Student: The target is 8-oxo-dGTP diphosphatase from Fusobacteriaceae.

Target sequence: MKKVIEVVGAILENSNGEIFCAMRPEGKTFPGMWEFPGGKIEHNEEPEKALEREILEELNIYIRTGELFDEVEKEYEKFIINLLCYRCTILDFSGFKLLEHQDFKWVKKEELKNLNWVPTDIPTVDKLMNSL

Starting antibody Fv, with VH and VL each numbered sequentially: VH: EVQLQQSGPELVKPGASVKISCKASGYTFTKHDLNWVKQSPEKSLEWIGEMDPEDGDTTYNQNFKAKATLTVDQSSSTAYMQLKSLTSEDSAVYYCAREFVDAGDYPVSALDVWGTGTTVTVSS VL: DIQMTQSPASLSASVGATVTITCRTSENVFNQLAWYQQRQGKSPQLLVYAARNLADGVPSRFSGSGSGTQYSLKINSLQSEDVARYYCQHTGFYPPTFGGGTQLEIK

The two are predicted to dock like this:
Amino acid sequence: MKKVIEVVGAILENSNGEIFCAMRPEGKTFPGMWEFPGGKIEHNEEPEKALEREILEELNIYIRTGELFDEVEKEYEKFIINLLCYRCTILDFSGFKLLEHQDFKWVKKEELKNLNWVPTDIPTVDKLMNSL
Amino acid sequence: EVQLQQSGPELVKPGASVKISCKASGYTFTKHDLNWVKQSPEKSLEWIGEMDPEDGDTTYNQNFKAKATLTVDQSSSTAYMQLKSLTSEDSAVYYCAREFVDAGDYPVSALDVWGTGTTVTVSS
Amino acid sequence: DIQMTQSPASLSASVGATVTITCRTSENVFNQLAWYQQRQGKSPQLLVYAARNLADGVPSRFSGSGSGTQYSLKINSLQSEDVARYYCQHTGFYPPTFGGGTQLEIK
Repeated sequence: MKKVIEVVGAILENSNGEIFCAMRPEGKTFPGMWEFPGGKIEHNEEPEKALEREILEELNIYIRTGELFDEVEKEYEKFIINLLCYRCTILDFSGFKLLEHQDFKWVKKEELKNLNWVPTDIPTVDKLMNSL
Repeated sequence: EVQLQQSGPELVKPGASVKISCKASGYTFTKHDLNWVKQSPEKSLEWIGEMDPEDGDTTYNQNFKAKATLTVDQSSSTAYMQLKSLTSEDSAVYYCAREFVDAGDYPVSALDVWGTGTTVTVSS
Repeated sequence: DIQMTQSPASLSASVGATVTITCRTSENVFNQLAWYQQRQGKSPQLLVYAARNLADGVPSRFSGSGSGTQYSLKINSLQSEDVARYYCQHTGFYPPTFGGGTQLEIK
């Protein structure tokens, strides 16, 4: 059986309705591709806590996890990614830094498809675009 | 110390079968997939397949599906590869190798421990 | 299958030199690439995984780099124990294929 990796992702929306998108660093797999910020759920960790931890580690900001927006199962040849994407409230953006990603953009929902997304995130991008 | 000890060299006739053993020690046998790799006399490497020792699940290179059968005995921490219908093309060194997985958000693997190697010579 | 083209097929360099071995893939492997060292009469040993991460115990004079379809293994301050055959392998797709190898000698 293929291993299933549980991953969380954050849908961060600003007051202009733009979505925060992050570019994977050159030192990781799928380098230079775009993703929703987040990461792997650790052992015995609740998804909401994992997401808040990852966003603090990656972006140095505080968020509150809201409703589950999308759950995607993406099968790769050697593993399966189960991605849980949550709508999030930004509590404090004042400390924002890119600590792991190499680039970021705030992107209008109708323009999300212009980025080269990691395949796992594409269904959620489509869902966001259809919610206009 | 992590080790993969393979059975000794085999000299066999065309048409025969051989069964190569790979005994693991120094780690939890069921926590790492085992891979098998062929090294030709010309030193080219070919991946044969992989085995999950926990449930026996296998994935084969299509080129070896009719040639190789991978099995495991959890109680002895030993993996096996049987090669059948041997020809001179099968003369090679065969390695078992432990899969290491870097468990990030997108896992990536490599072969971090290789067995001692088993030379198979198919004589005419 | 993803084809892996290593170059050069062989090279010779003096102790203390810096050498680079390249691995070109027929498709993007997204940094899912490993490097192995095989000394004569021995089993291969992992040097690098995920394109640029050194395996435990590997000297820091070894480094991996690259992305997309082109990857490199670099050896700084070449030492006599570095005489070996080196292989790249992609690891993200079935079958995980190997490069043809590069034989490194000390002159």

All structures and outcomes here come from scored predictions, not measurements.

How does the mutant with VH Val108Ile and VL Arg52Val fare?

Tutor: It is predicted to be severely damaging. In the starting design, VH Val108 in CDR-H3 rests against target Thr29, and VL Arg52 in CDR-L2 against target Gly27. Isoleucine adds bulk, while valine gives up arginine's reach and charge. Either could disturb the fit to this loop, but the mutant has no reliable pose to inspect.

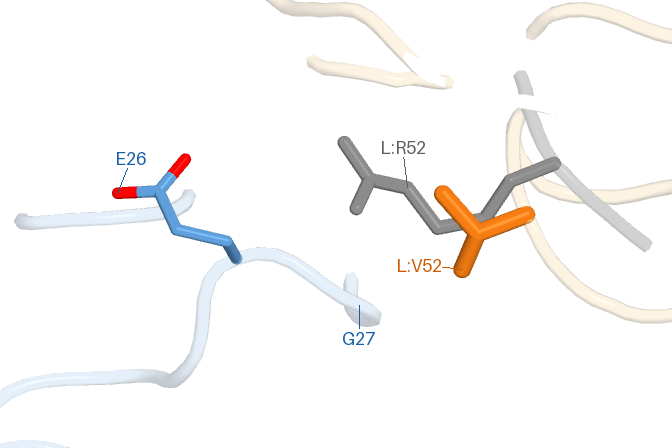
VL Arg52Val beside target Glu26 and Gly27, with the old side chain gray, the new one orange and target residues blue. Only one of the repeated predictions is pictured each time, with dashes for its possible hydrogen bonds; the discussion ignores those that don't recur across predictions.

Student: What about VH Asp57Gly with VL Arg52Glu?

Tutor: The model finds this mutant far less likely to bind and cannot place it confidently. Glycine removes the CDR-H2 side chain that hydrogen-bonds to the backbone of target Met1. Glutamate brings a negative charge near target Glu26, possibly causing repulsion. Either mutation could be responsible.

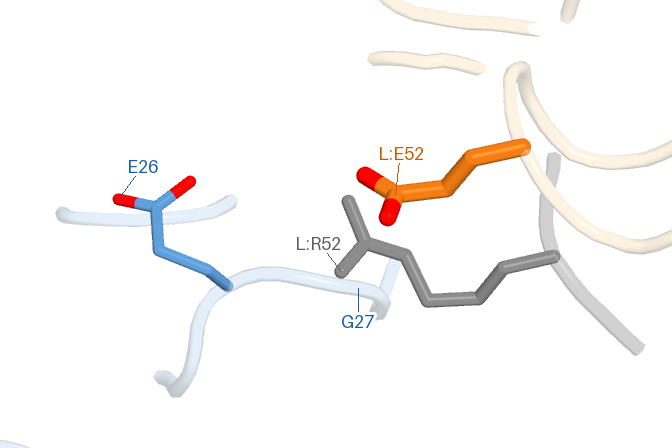
VL Arg52Glu near target Glu26 and Gly27.

Student: And VL Phe30Lys with VL Tyr94Leu?

Tutor: The modelled interface deteriorates sharply, leaving no dependable pose. VL Phe30 in CDR-L1 lies against target Phe30 and Met33, with a backbone hydrogen bond to the former. VL Tyr94 in CDR-L3 contacts target Glu77 and Lys78. Lysine probably suits the first, greasy patch poorly, and leucine may cover less of the second.

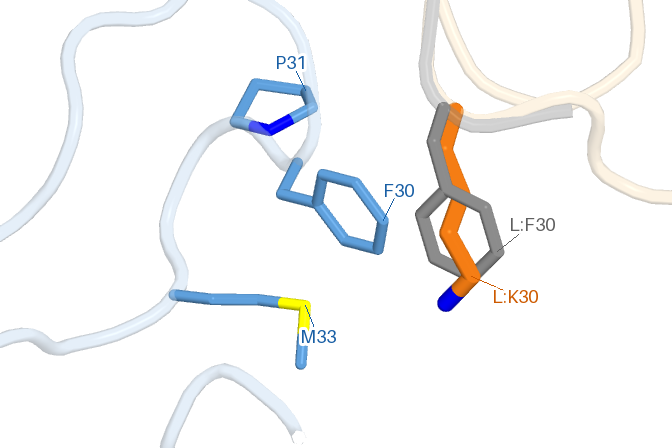
VL Phe30Lys with target Phe30, Pro31 and Met33.

Student: What does VH Pro107Leu do?

Tutor: It is predicted to impair binding greatly. The proline nestles against target Ile5 and Phe79, whereas the leucine mutant finds no convincing pose. Both residues are hydrophobic, so proline's compact shape or its restraint on the CDR-H3 backbone probably matters.

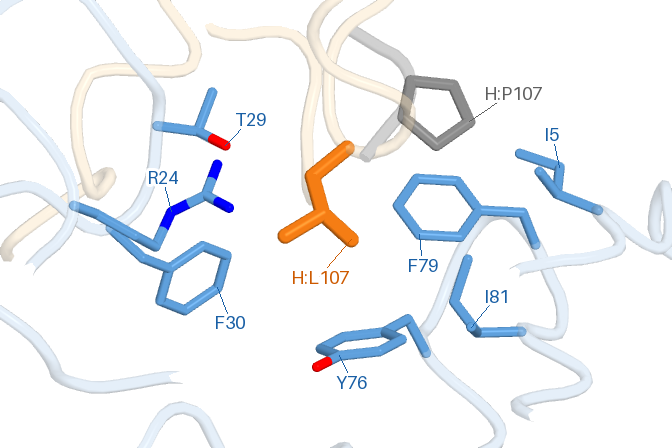
VH Pro107Leu among target residues including Ile5 and Phe79.

Student: Suppose we combine VL Phe30Val and VL Phe93Leu.

Tutor: That mutant is far inferior by the score, and its placement is uncertain. It loses the rings that meet target Phe30 and Met33 on one side and target Glu77 on the other. Smaller aliphatic groups may not replace those broad surfaces.

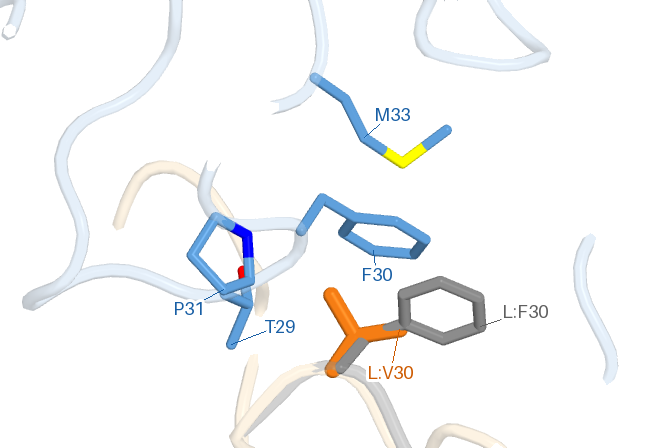
VL Phe30Val, overlaid on the earlier pose, near target Phe30 and Met33.

Student: How about VH Ala103Val with VH Asp105Glu?

Tutor: Together they are predicted to be very damaging, with no trustworthy pose. VH Ala103 hydrogen-bonds through its backbone to target Lys40, and VH Asp105 forms a salt bridge with target Arg24 while sitting near target Glu35. A longer acid might miss the arginine, or branched valine might distort the loop.

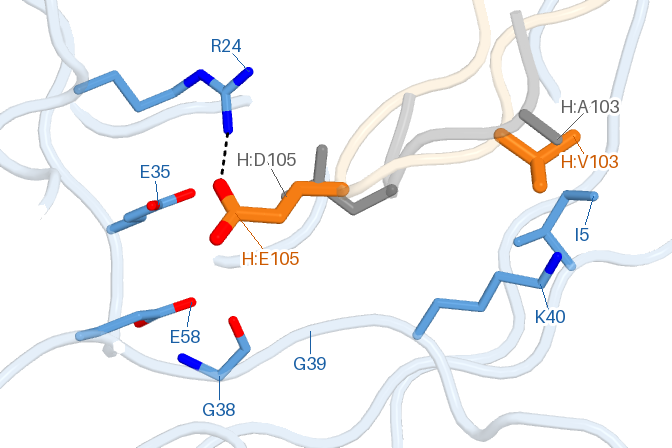
VH Asp105Glu and Ala103Val near target Arg24, Glu35 and Lys40.

Student: What happens with VH Asp57Glu?

Tutor: It is predicted to be tolerated, about level with the starting design. The hydrogen bond to the backbone of target Met1 gives way to packing against that residue, so this particular bond seems dispensable. The mutation is not kept.

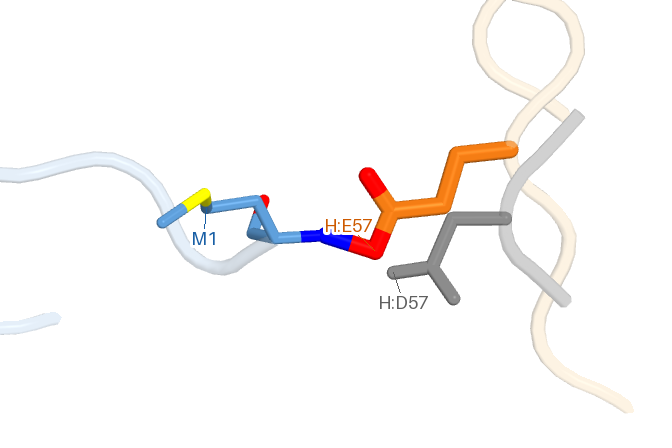
VH Asp57Glu beside target Met1.

Student: And VL Phe30Val with VL Phe93Lys?

Tutor: By the model, binding becomes much less likely, and no clear pose emerges. Lysine might have paired with target Glu77, where VL Phe93 rests, but any such benefit is insufficient. Both mutants carrying VL Phe30Val also replace VL Phe93, so neither tells us which ring matters more.

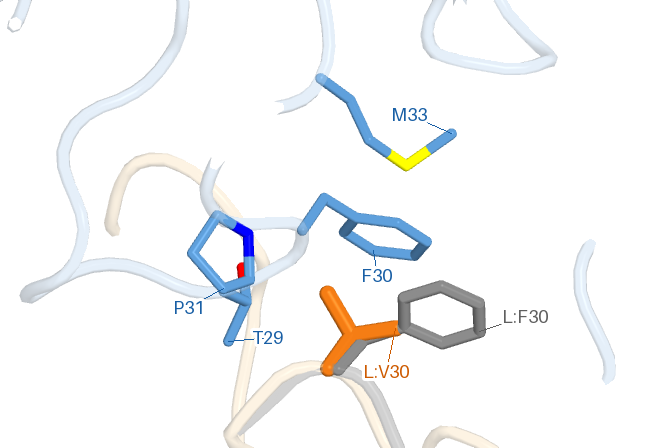
VL Phe30Val, superimposed on the earlier pose, with target Phe30, Pro31 and Met33.

Student: What comes of VH Asp105Tyr with VL Tyr94His?

Tutor: The modelled interface deteriorates badly, and the complex cannot be positioned reliably. Bulky, neutral tyrosine cannot keep the salt bridge to target Arg24. Histidine offers a smaller ring to target Glu77 and Lys78, though it could in principle retain the backbone bond to Glu77. Their effects cannot be separated.

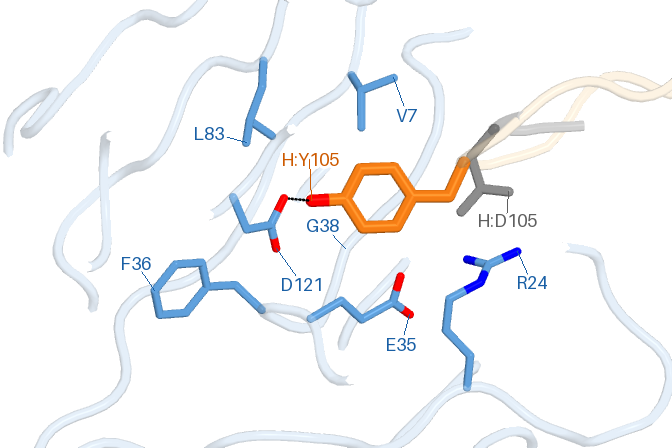
VH Asp105Tyr among target residues including Arg24, Glu35 and Asp121.

Student: How do VH Ala103Glu and VH Gly104Asp fare?

Tutor: They are predicted to improve binding, and this mutant becomes the running best. VH Glu103 keeps the backbone bond to target Lys40 and adds packing and a salt bridge with target Lys3. VH Gly104 only grazed target Ile5 and Lys40, and its replacement makes no persistent contact. VH Asp105 also gains contact with target Lys28 and no longer sits close to target Glu35. Acidity plausibly suits these nearby lysines, though the credit belongs to the pair.

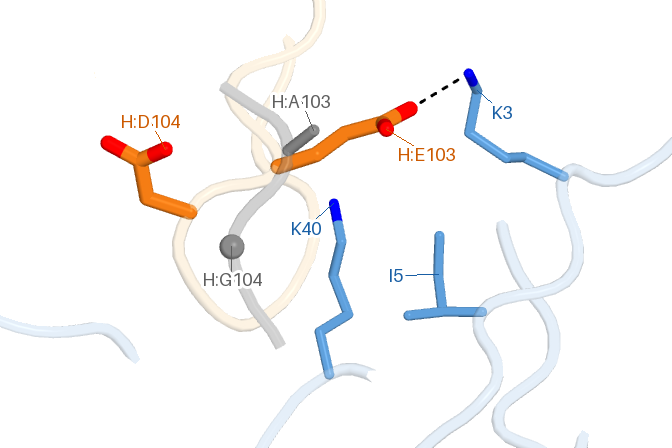
VH Ala103Glu and Gly104Asp near target Lys3, Ile5 and Lys40.

Student: What if we add VH Ser109Glu and VL Thr91His?

Tutor: The result is far inferior to the running best by the score, without a credible pose. Both original residues hydrogen-bond to target Lys78, VL Thr91 through its backbone. Glutamate offers a complementary charge, but the larger side chains may crowd the lysine.

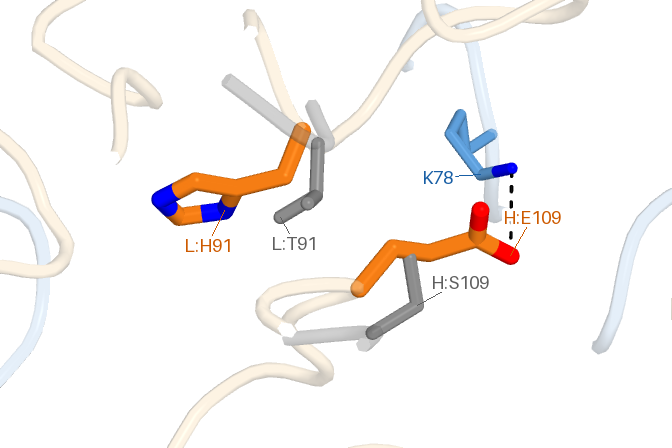
VH Ser109Glu and VL Thr91His around target Lys78.

Student: What about VH Glu103Lys?

Tutor: This mutant is less likely to bind than the running best, by the model. The backbone bond to target Lys40 survives, but the packing and salt bridge with target Lys3 disappear. VH Asp105 is again near target Glu35, and VH Asp104 takes over its contact with target Lys28. This isolated charge reversal supports the inference that an acid suits position 103.

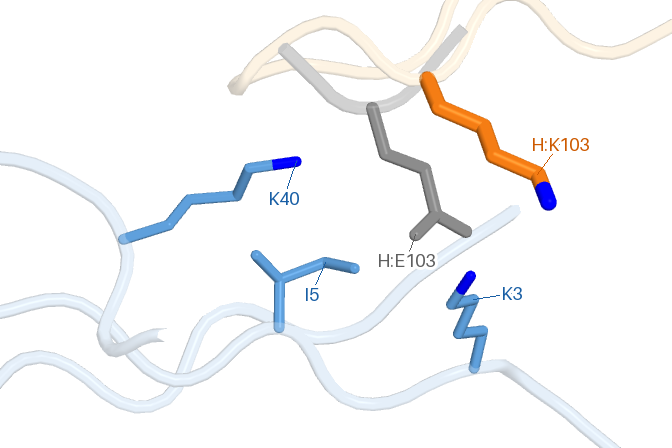
VH Glu103Lys with target Lys3, Ile5 and Lys40.

Student: And VH Val101Thr with VL Asn53Arg?

Tutor: The pair is predicted to be advantageous and joins the running best. VH position 101 has no lasting target contact before or after. VL Arg53 just brushes target Gly27 and Lys28, where asparagine made no regular contact. Elsewhere, target Lys78 trades its hydrogen bond with VH Ser109 for a salt bridge with VH Glu99. The effect may be indirect, as the mutated residues' own contacts explain little.

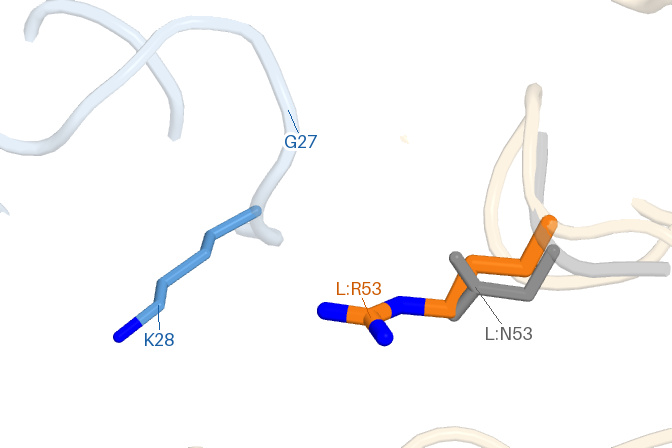
VL Asn53Arg beside target Gly27 and Lys28.

Student: What does VH Tyr106Leu do?

Tutor: It is predicted to leave binding about unchanged, so the running best keeps tyrosine. Leucine still touches target Arg24, Phe30 and Ile81, but loses target Tyr76, Phe79, Val118 and the hydrogen bond to target Thr120. Meanwhile, VL Gln32 picks up contact with target Thr29. Filling the centre of this largely hydrophobic site may be enough.

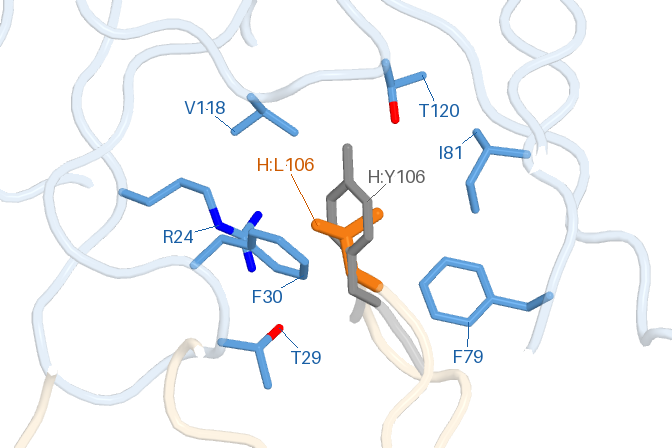
VH Tyr106Leu among target residues including Arg24, Phe30, Ile81 and Thr120.

Student: How about VL Gly92Trp?

Tutor: The modelled interface improves, giving a new running best. Glycine only skimmed target Glu77 and Lys78, whereas tryptophan lies against target Thr29, Phe30, Tyr76 and Phe79. Target Thr29 also gains packing from VH Tyr106 and a hydrogen bond from VL Gln32. Burying the large ring among aromatic residues probably outweighs the losses: the VH Glu99 salt bridge, the VL Phe30 backbone bond and the contact between VH Tyr106 and target Val118.

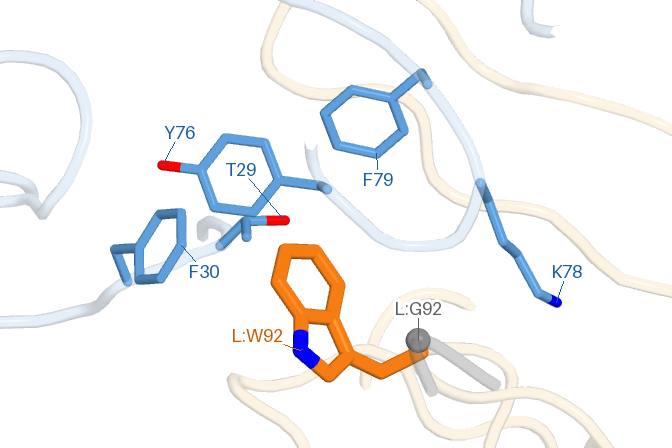
VL Gly92Trp with target Thr29, Phe30, Tyr76, Lys78 and Phe79.

Student: Which design is best overall?

Tutor: The one carrying VH Val101Thr, Ala103Glu and Gly104Asp with VL Asn53Arg and Gly92Trp. It is far superior to the start by the score, and its interface is confidently predicted.

Its sequence is: VH: EVQLQQSGPELVKPGASVKISCKASGYTFTKHDLNWVKQSPEKSLEWIGEMDPEDGDTTYNQNFKAKATLTVDQSSSTAYMQLKSLTSEDSAVYYCAREFTDEDDYPVSALDVWGTGTTVTVSS VL: DIQMTQSPASLSASVGATVTITCRTSENVFNQLAWYQQRQGKSPQLLVYAARRLADGVPSRFSGSGSGTQYSLKINSLQSEDVARYYCQHTWFYPPTFGGGTQLEIK

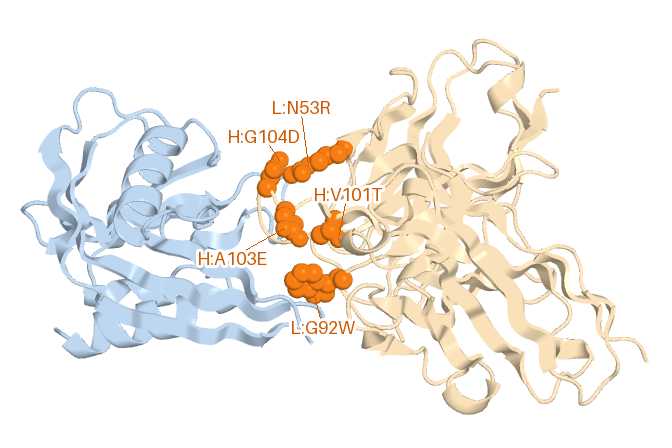
The final complex, with the target pale blue, the binder pale orange and side chains that differ from the start as orange spheres.

Student: What does this target want from a binder?

Tutor: The predictions favor hydrophobic cover for target Phe30, Tyr76, Phe79 and Ile5, supplied by tryptophan at VL 92, tyrosine or leucine at VH 106 and proline at VH 107. They also favor acids facing its basic residues: VH Glu103 bridges target Lys3 and Lys40 in the final design, and VH Asp105 pairs with target Arg24. VH 57 accepts either acid.

Avoid lysine at VH 103 and leucine at VH 107. It also seems prudent to keep VH Asp105, the rings at VL 30, 93 and 94, VL Arg52, and small residues at VH 109 and VL 91, although the predicted losses there all come from paired mutations.